The target was the exodeoxyribonuclease 7 small subunit from Lysinibacillus sphaericus.

Target sequence: MTEKQQTFAEAMTALEEIVRQLEQGDVPLENAIDLYKQGMELSKFCHSKLQHAEEQLVSIVQETGETTAFDPLKGEN

Starting nanobody, numbered sequentially along the chain: QVQLVESGGGLVQPGGSLRLSCAASGFSISYRYMIWVRQAPGKGPEWIAYIIGDATFDRDDSTKGRFTISRDNAKNTLYLQMTSLKPEDTALYYCARALTTEDEYDYRGPGTQVTVSS

All structures and effects described here were computed rather than measured, and real binding may differ.

## Mutant 1: positions 31 and 50

Changing tyrosine 31 in CDR1 and tyrosine 50 in CDR2 to histidine reduced predicted binding. Neither this mutant nor the starting nanobody could be placed reliably on the target, so contacts offered no explanation. The starting sequence remained the working design.

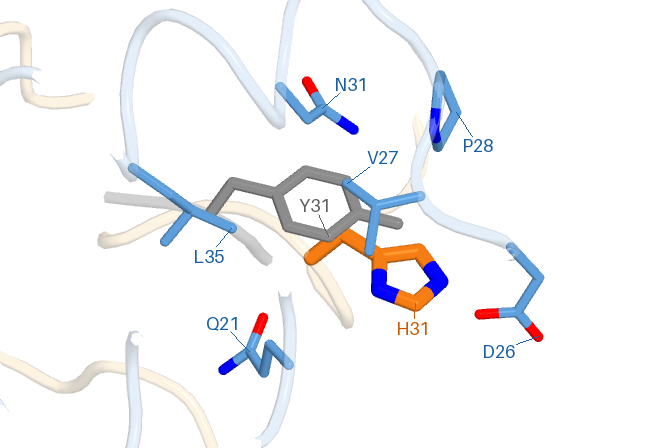
Tyrosine 31 to histidine, with the old side chain in gray, the new one in orange, and target residues including Val27, Pro28 and Leu35 in blue. Throughout, dashed lines are the polar contacts of just the one model drawn; the text follows the consensus of the predictions, so the two can differ.

## Mutant 2: positions 33 and 102

With tyrosine 33 changed to leucine and glutamate 102 to asparagine, the nanobody was predicted to bind better. A defined pose emerged: in CDR1, Leu33 rested against target Gln38 and made a backbone hydrogen bond with it, while Asn102 in CDR3 met target Phe45. Less bulk at 33 or removal of the charge at 102 may have helped. Both replacements were kept.

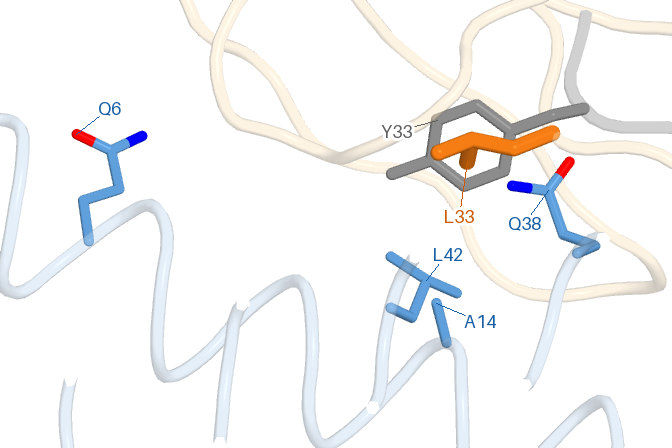
Tyrosine 33 to leucine, with target Gln6, Ala14, Gln38 and Leu42.

## Mutant 3: positions 33 and 102

Returning leucine 33 to tyrosine while changing asparagine 102 to tyrosine was predicted to be harmful. Both rings made new hydrogen bonds with the target's N-terminal loop. However, binder Arg32 and Ala98 lost their bonds to target Gln38, and binder Ile52 left target Ile18. These losses on the helices may have outweighed the gains, and the mutant was dropped.

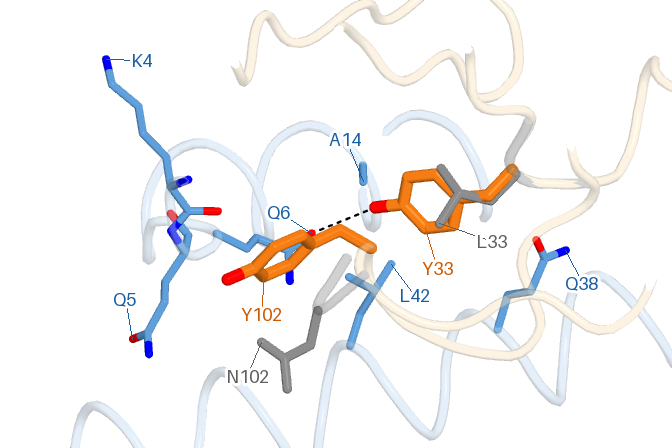
Asparagine 102 to tyrosine and leucine 33 to tyrosine, with the old binder overlaid on the new pose near target Lys4, Gln6 and Gln38.

## Mutant 4: positions 50, 100 and 104

Tyrosine 50 to glutamate, threonine 100 to valine and glutamate 104 to aspartate together improved predicted binding slightly. Positions 50 and 104 had lacked stable contacts; now Glu50 formed a salt bridge with target Lys4, and Asp104 touched target Met1. Whereas Thr100 had met target Phe45, the nonpolar valine lay against Gln38, Glu41 and Leu42. Some hydrogen bonds to target Gln38 were lost, perhaps limiting the benefit. All three replacements entered the working design.

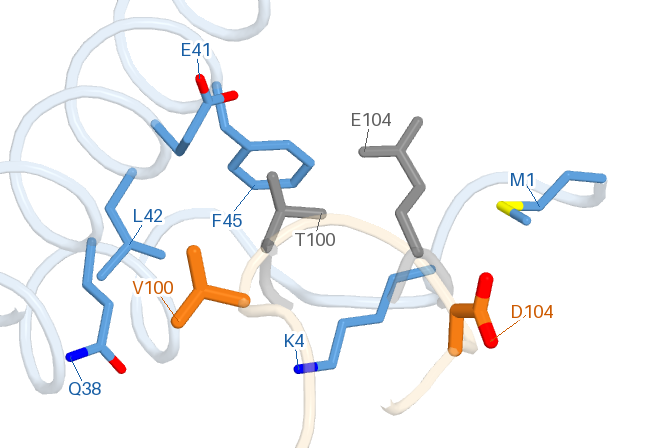
Threonine 100 to valine and glutamate 104 to aspartate, with target Met1, Gln38, Glu41 and Leu42.

## Mutant 5: positions 57 and 102

Phenylalanine 57 to isoleucine with asparagine 102 to tyrosine left predicted binding about unchanged. The Phe57 ring had covered target Glu10, Thr13 and Ala14, but isoleucine reached only Glu10. Tyr102 met target Met1 and Glu3, where asparagine had just grazed Lys4, and CDR3 gained backbone bonds to the same loop. Gains and losses may have cancelled, and neither replacement was kept.

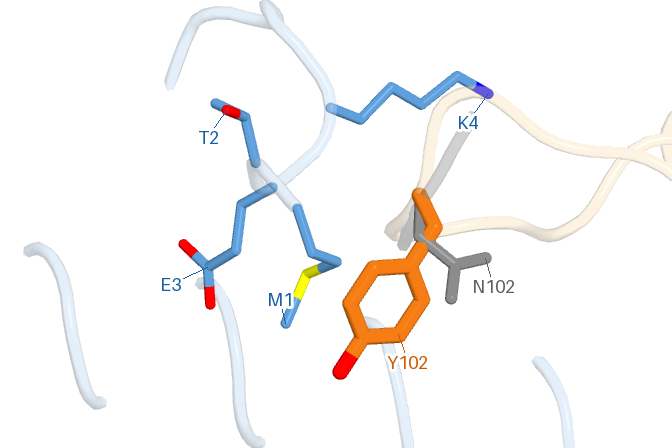
Asparagine 102 to tyrosine, with target Met1 through Lys4.

## Mutant 6: positions 50, 52 and 102

A mutant combining glutamate 50 to tyrosine, isoleucine 52 to leucine and asparagine 102 to tyrosine was predicted to bind worse. Leu52 preserved the hydrophobic contacts with target Ala14 and Ile18, and both tyrosines hydrogen bonded to target Glu10. But the salt bridge to target Lys4 vanished and the pose shifted, with binder Val100 leaving target Gln38. Either could have been costly, and the working design stood.

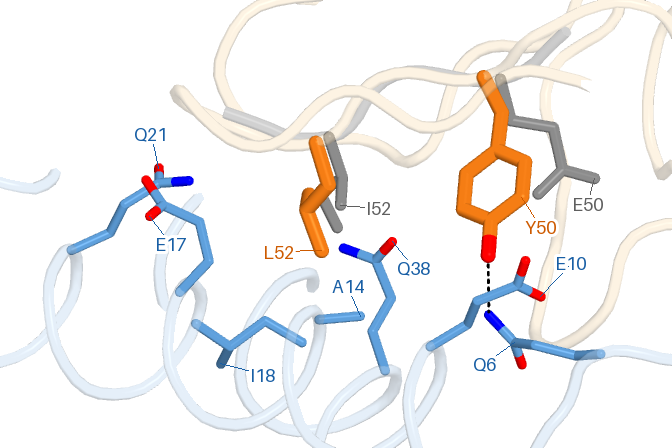
Isoleucine 52 to leucine and glutamate 50 to tyrosine, with target Gln6, Glu10, Ala14 and Ile18.

## Mutant 7: positions 30 and 101

Serine 30 to arginine and threonine 101 to serine were predicted to be slightly helpful as a pair, and were carried forward. The contacts did not show why. Arg30 only brushed target Gln21 and Gln24, lacking the earlier backbone bond to Gln21, while the smaller Ser101 kept contact with target Glu41 but lost Leu42.

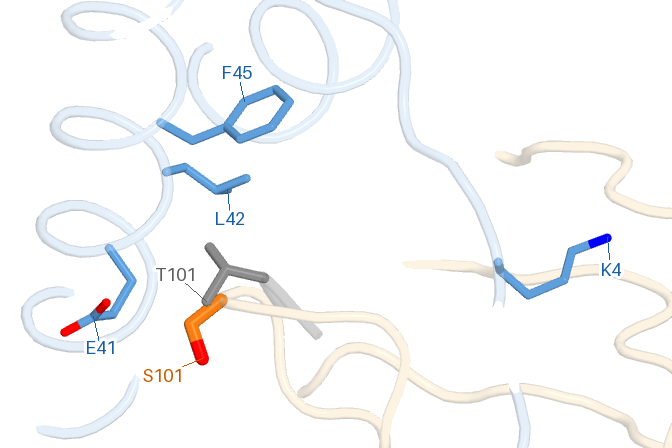
Threonine 101 to serine, with target Lys4, Glu41, Leu42 and Phe45.

## Mutant 8: positions 30 and 59

When arginine 30 went to asparagine and arginine 59 to isoleucine, predicted binding was reduced. Asn30 gained hydrogen bonds to target Gln21. In CDR2, Ile59 still touched target Lys4 but could not replace arginine's salt bridge with Glu10, and binder Arg32 also lost its bridge to target Asp34. The charge pairs may have been worth more than the new bonds, and both arginines stayed.

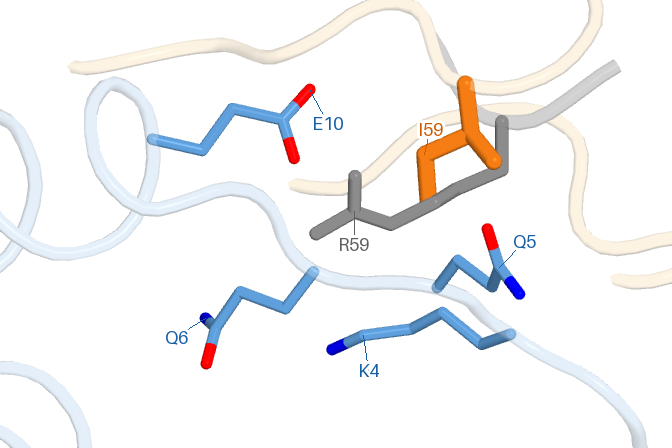
Arginine 59 to isoleucine, with target Lys4, Gln5, Gln6 and Glu10.

## Mutant 9: positions 32, 33 and 100

Arginine 32 to tyrosine, leucine 33 to tyrosine and valine 100 to threonine greatly reduced predicted binding. Tyr32 offered target Asp34 a hydrogen bond in place of a salt bridge, Tyr33 lost the backbone bond to target Gln38, and the more polar Thr100 held only target Glu41. The pose moved, and binder Ile52 left target Ile18 as in mutant 3, suggesting that a ring at 33 fitted poorly. None was kept.

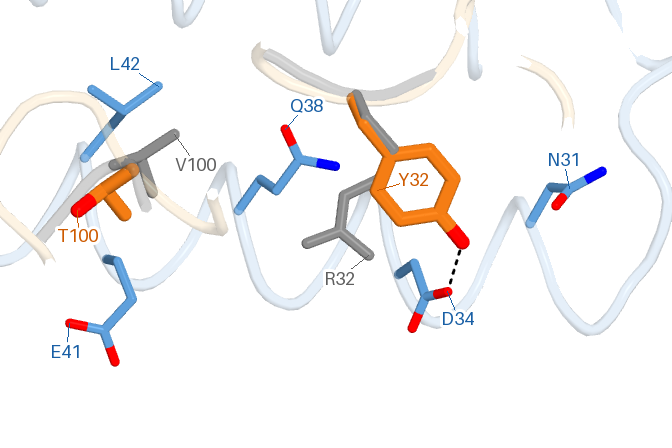
Valine 100 to threonine and arginine 32 to tyrosine, with target Asp34, Gln38, Glu41 and Leu42.

## Mutant 10: positions 31, 53 and 103

After tyrosine 31 was changed to valine, glycine 53 to tyrosine and aspartate 103 to threonine, the nanobody was predicted to bind far worse. No reliable pose remained. Tyr31 had spanned target Val27, Pro28, Asn31 and Leu35, a largely hydrophobic patch probably too broad for valine. Gly53 had sat near target Glu17 and Gln21, where a ring might not fit, and Asp103 had bonded to the backbone of target Lys4. Any of the replacements could have been responsible, and all were discarded.

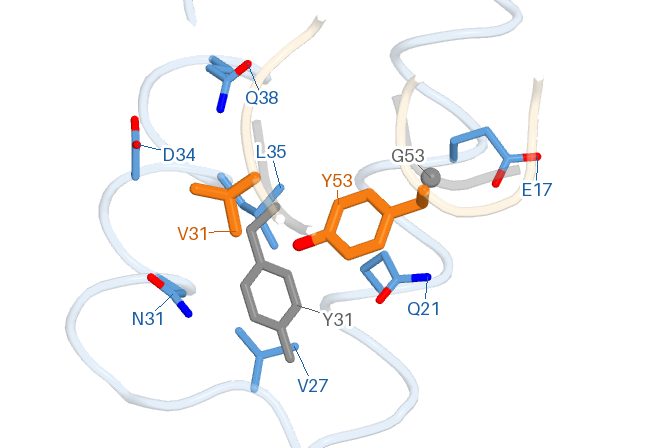
Tyrosine 31 to valine and glycine 53 to tyrosine, with target Glu17, Gln21, Val27 and Leu35.

## Mutant 11: positions 28, 32 and 103

Serine 28 to alanine, arginine 32 to histidine and aspartate 103 to histidine were together predicted to be harmless, without a clear gain. Position 28 stayed at the edge of target Asn31. His32 touched target Asp34 without the salt bridge, and His103 bonded to the target backbone at Gln6 instead of Lys4. A new salt bridge from binder Asp61 to target Lys4 may have compensated. The working design was retained.

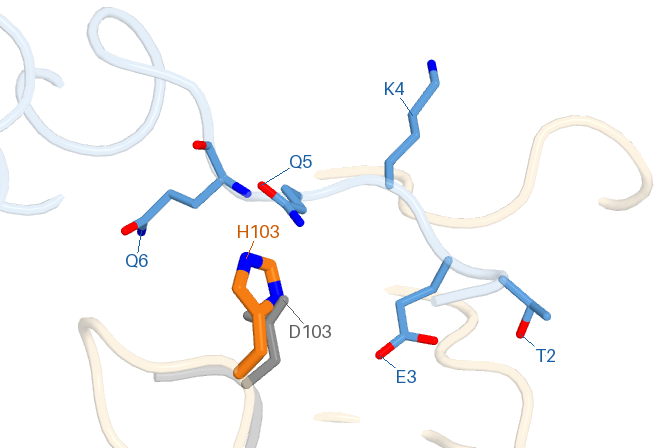
Aspartate 103 to histidine, with target Thr2 through Gln6.

## Mutant 12: positions 30, 59 and 103

With arginine 30 changed to glutamine, arginine 59 to tyrosine and aspartate 103 to glutamine, predicted binding was essentially unchanged. Gln30 remained peripheral, and Gln103 met target Glu3 and Phe45 but lost the bond to Lys4. Tyr59 gave up the salt bridge to target Glu10, yet lay along Lys4 to Gln6 and hydrogen bonded to Gln6, perhaps compensating as isoleucine had not. The mutant was set aside.

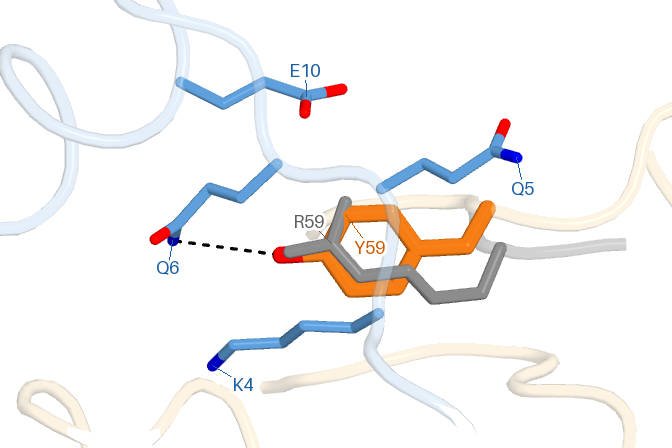
Arginine 59 to tyrosine, with target Lys4, Gln5, Gln6 and Glu10.

## Mutant 13: positions 28, 57 and 101

Serine 28 to asparagine, phenylalanine 57 to isoleucine and serine 101 to isoleucine probably reduced predicted binding. Contacts at 28 and 101 stayed similar, but Ile57 lost target Ala14. Electrostatics may also have suffered: binder Arg32 lost its salt bridge, while binder Arg30 and Glu50 approached like charges on target Arg20 and Glu10, respectively. These replacements were not adopted.

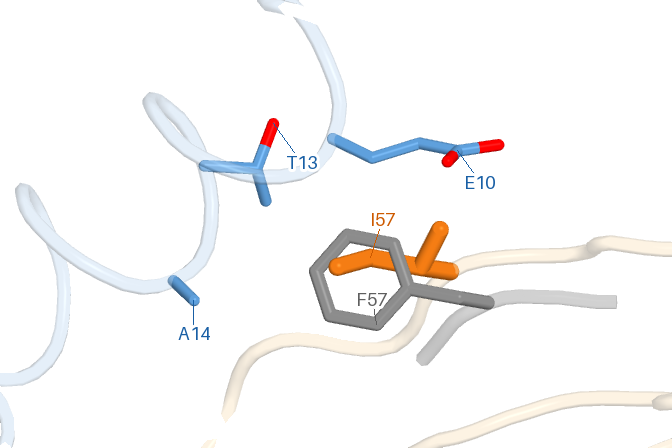
Phenylalanine 57 to isoleucine, with target Glu10, Thr13 and Ala14.

## Mutant 14: positions 29, 33 and 102

Isoleucine 29 to leucine, leucine 33 to alanine and asparagine 102 to tyrosine greatly improved predicted binding, and all were kept. Position 29 had no lasting target contact before or after. Ala33 preserved the backbone bond to target Gln38, which needed no large side chain. Tyr102 lay against target Met1 and Thr2, whereas asparagine had lacked a stable partner, and binder Leu99 gained contacts with the same loop. Earlier mutants containing Tyr102 had brought no gain, so it may have needed the smaller residue at 33, although no replacement was tested alone.

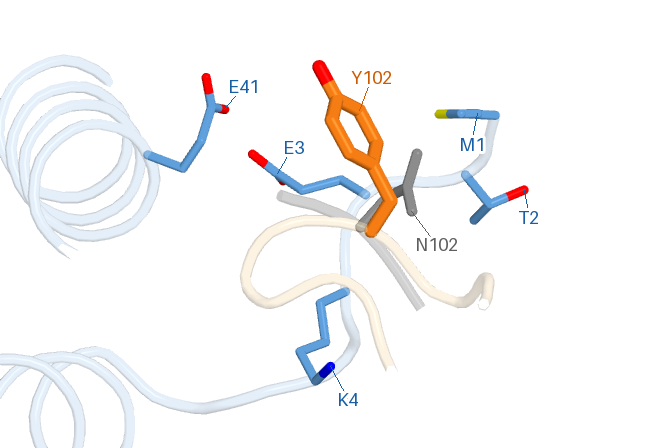
Asparagine 102 to tyrosine, with target Met1 through Lys4 and Glu41.

## The resulting design

Mutant 14 was the best overall, with a confidently modelled interface, and was predicted to bind far better than the starting nanobody. It carried the new residues Leu29, Arg30, Ala33, Glu50, Val100, Ser101, Tyr102 and Asp104.

Final sequence: QVQLVESGGGLVQPGGSLRLSCAASGFSLRYRAMIWVRQAPGKGPEWIAEIIGDATFDRDDSTKGRFTISRDNAKNTLYLQMTSLKPEDTALYYCARALVSYDDYDYRGPGTQVTVSS

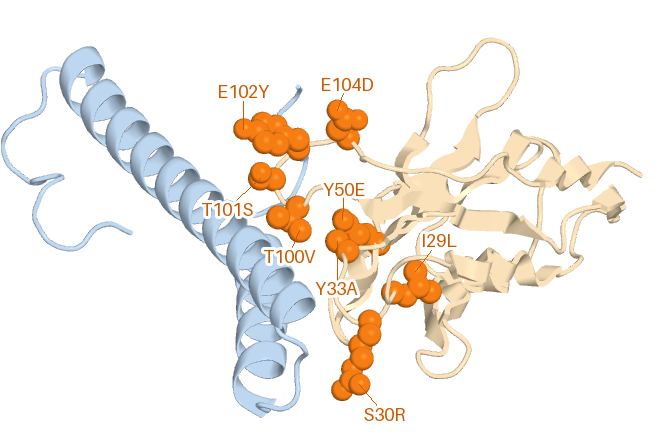
The final complex, with the target in pale blue, the binder in pale orange and side chains that differ from the start as orange spheres.

Against the target's helices, the predictions favored aromatic or nonpolar binder side chains: Tyr31 on the patch around target Val27 and Leu35, Ile52 on Ala14 and Ile18, Phe57 beside Thr13, and Val100 on Gln38 and Leu42. Target Gln38 also took backbone hydrogen bonds from binder positions 31 and 33, and a small residue appeared to suit 33.

The favored design paired binder Arg32, Glu50, Asp54 and Arg59 with the opposite charges of target Asp34, Lys4, Arg20 and Glu10, respectively, although the bridges at 32 and 59 seemed replaceable when other contacts formed. Binder residues 99 to 103 held the target's N-terminal loop largely through backbone hydrogen bonds, with the small, polar Ser101 also bonding to target Glu41 and the Tyr102 ring covering target Met1 and Thr2.

Though drawn from combined replacements, the predictions argued against tyrosine at binder position 33, losing Tyr31, adding bulk at Gly53, and giving up salt bridges without enough new contact in return.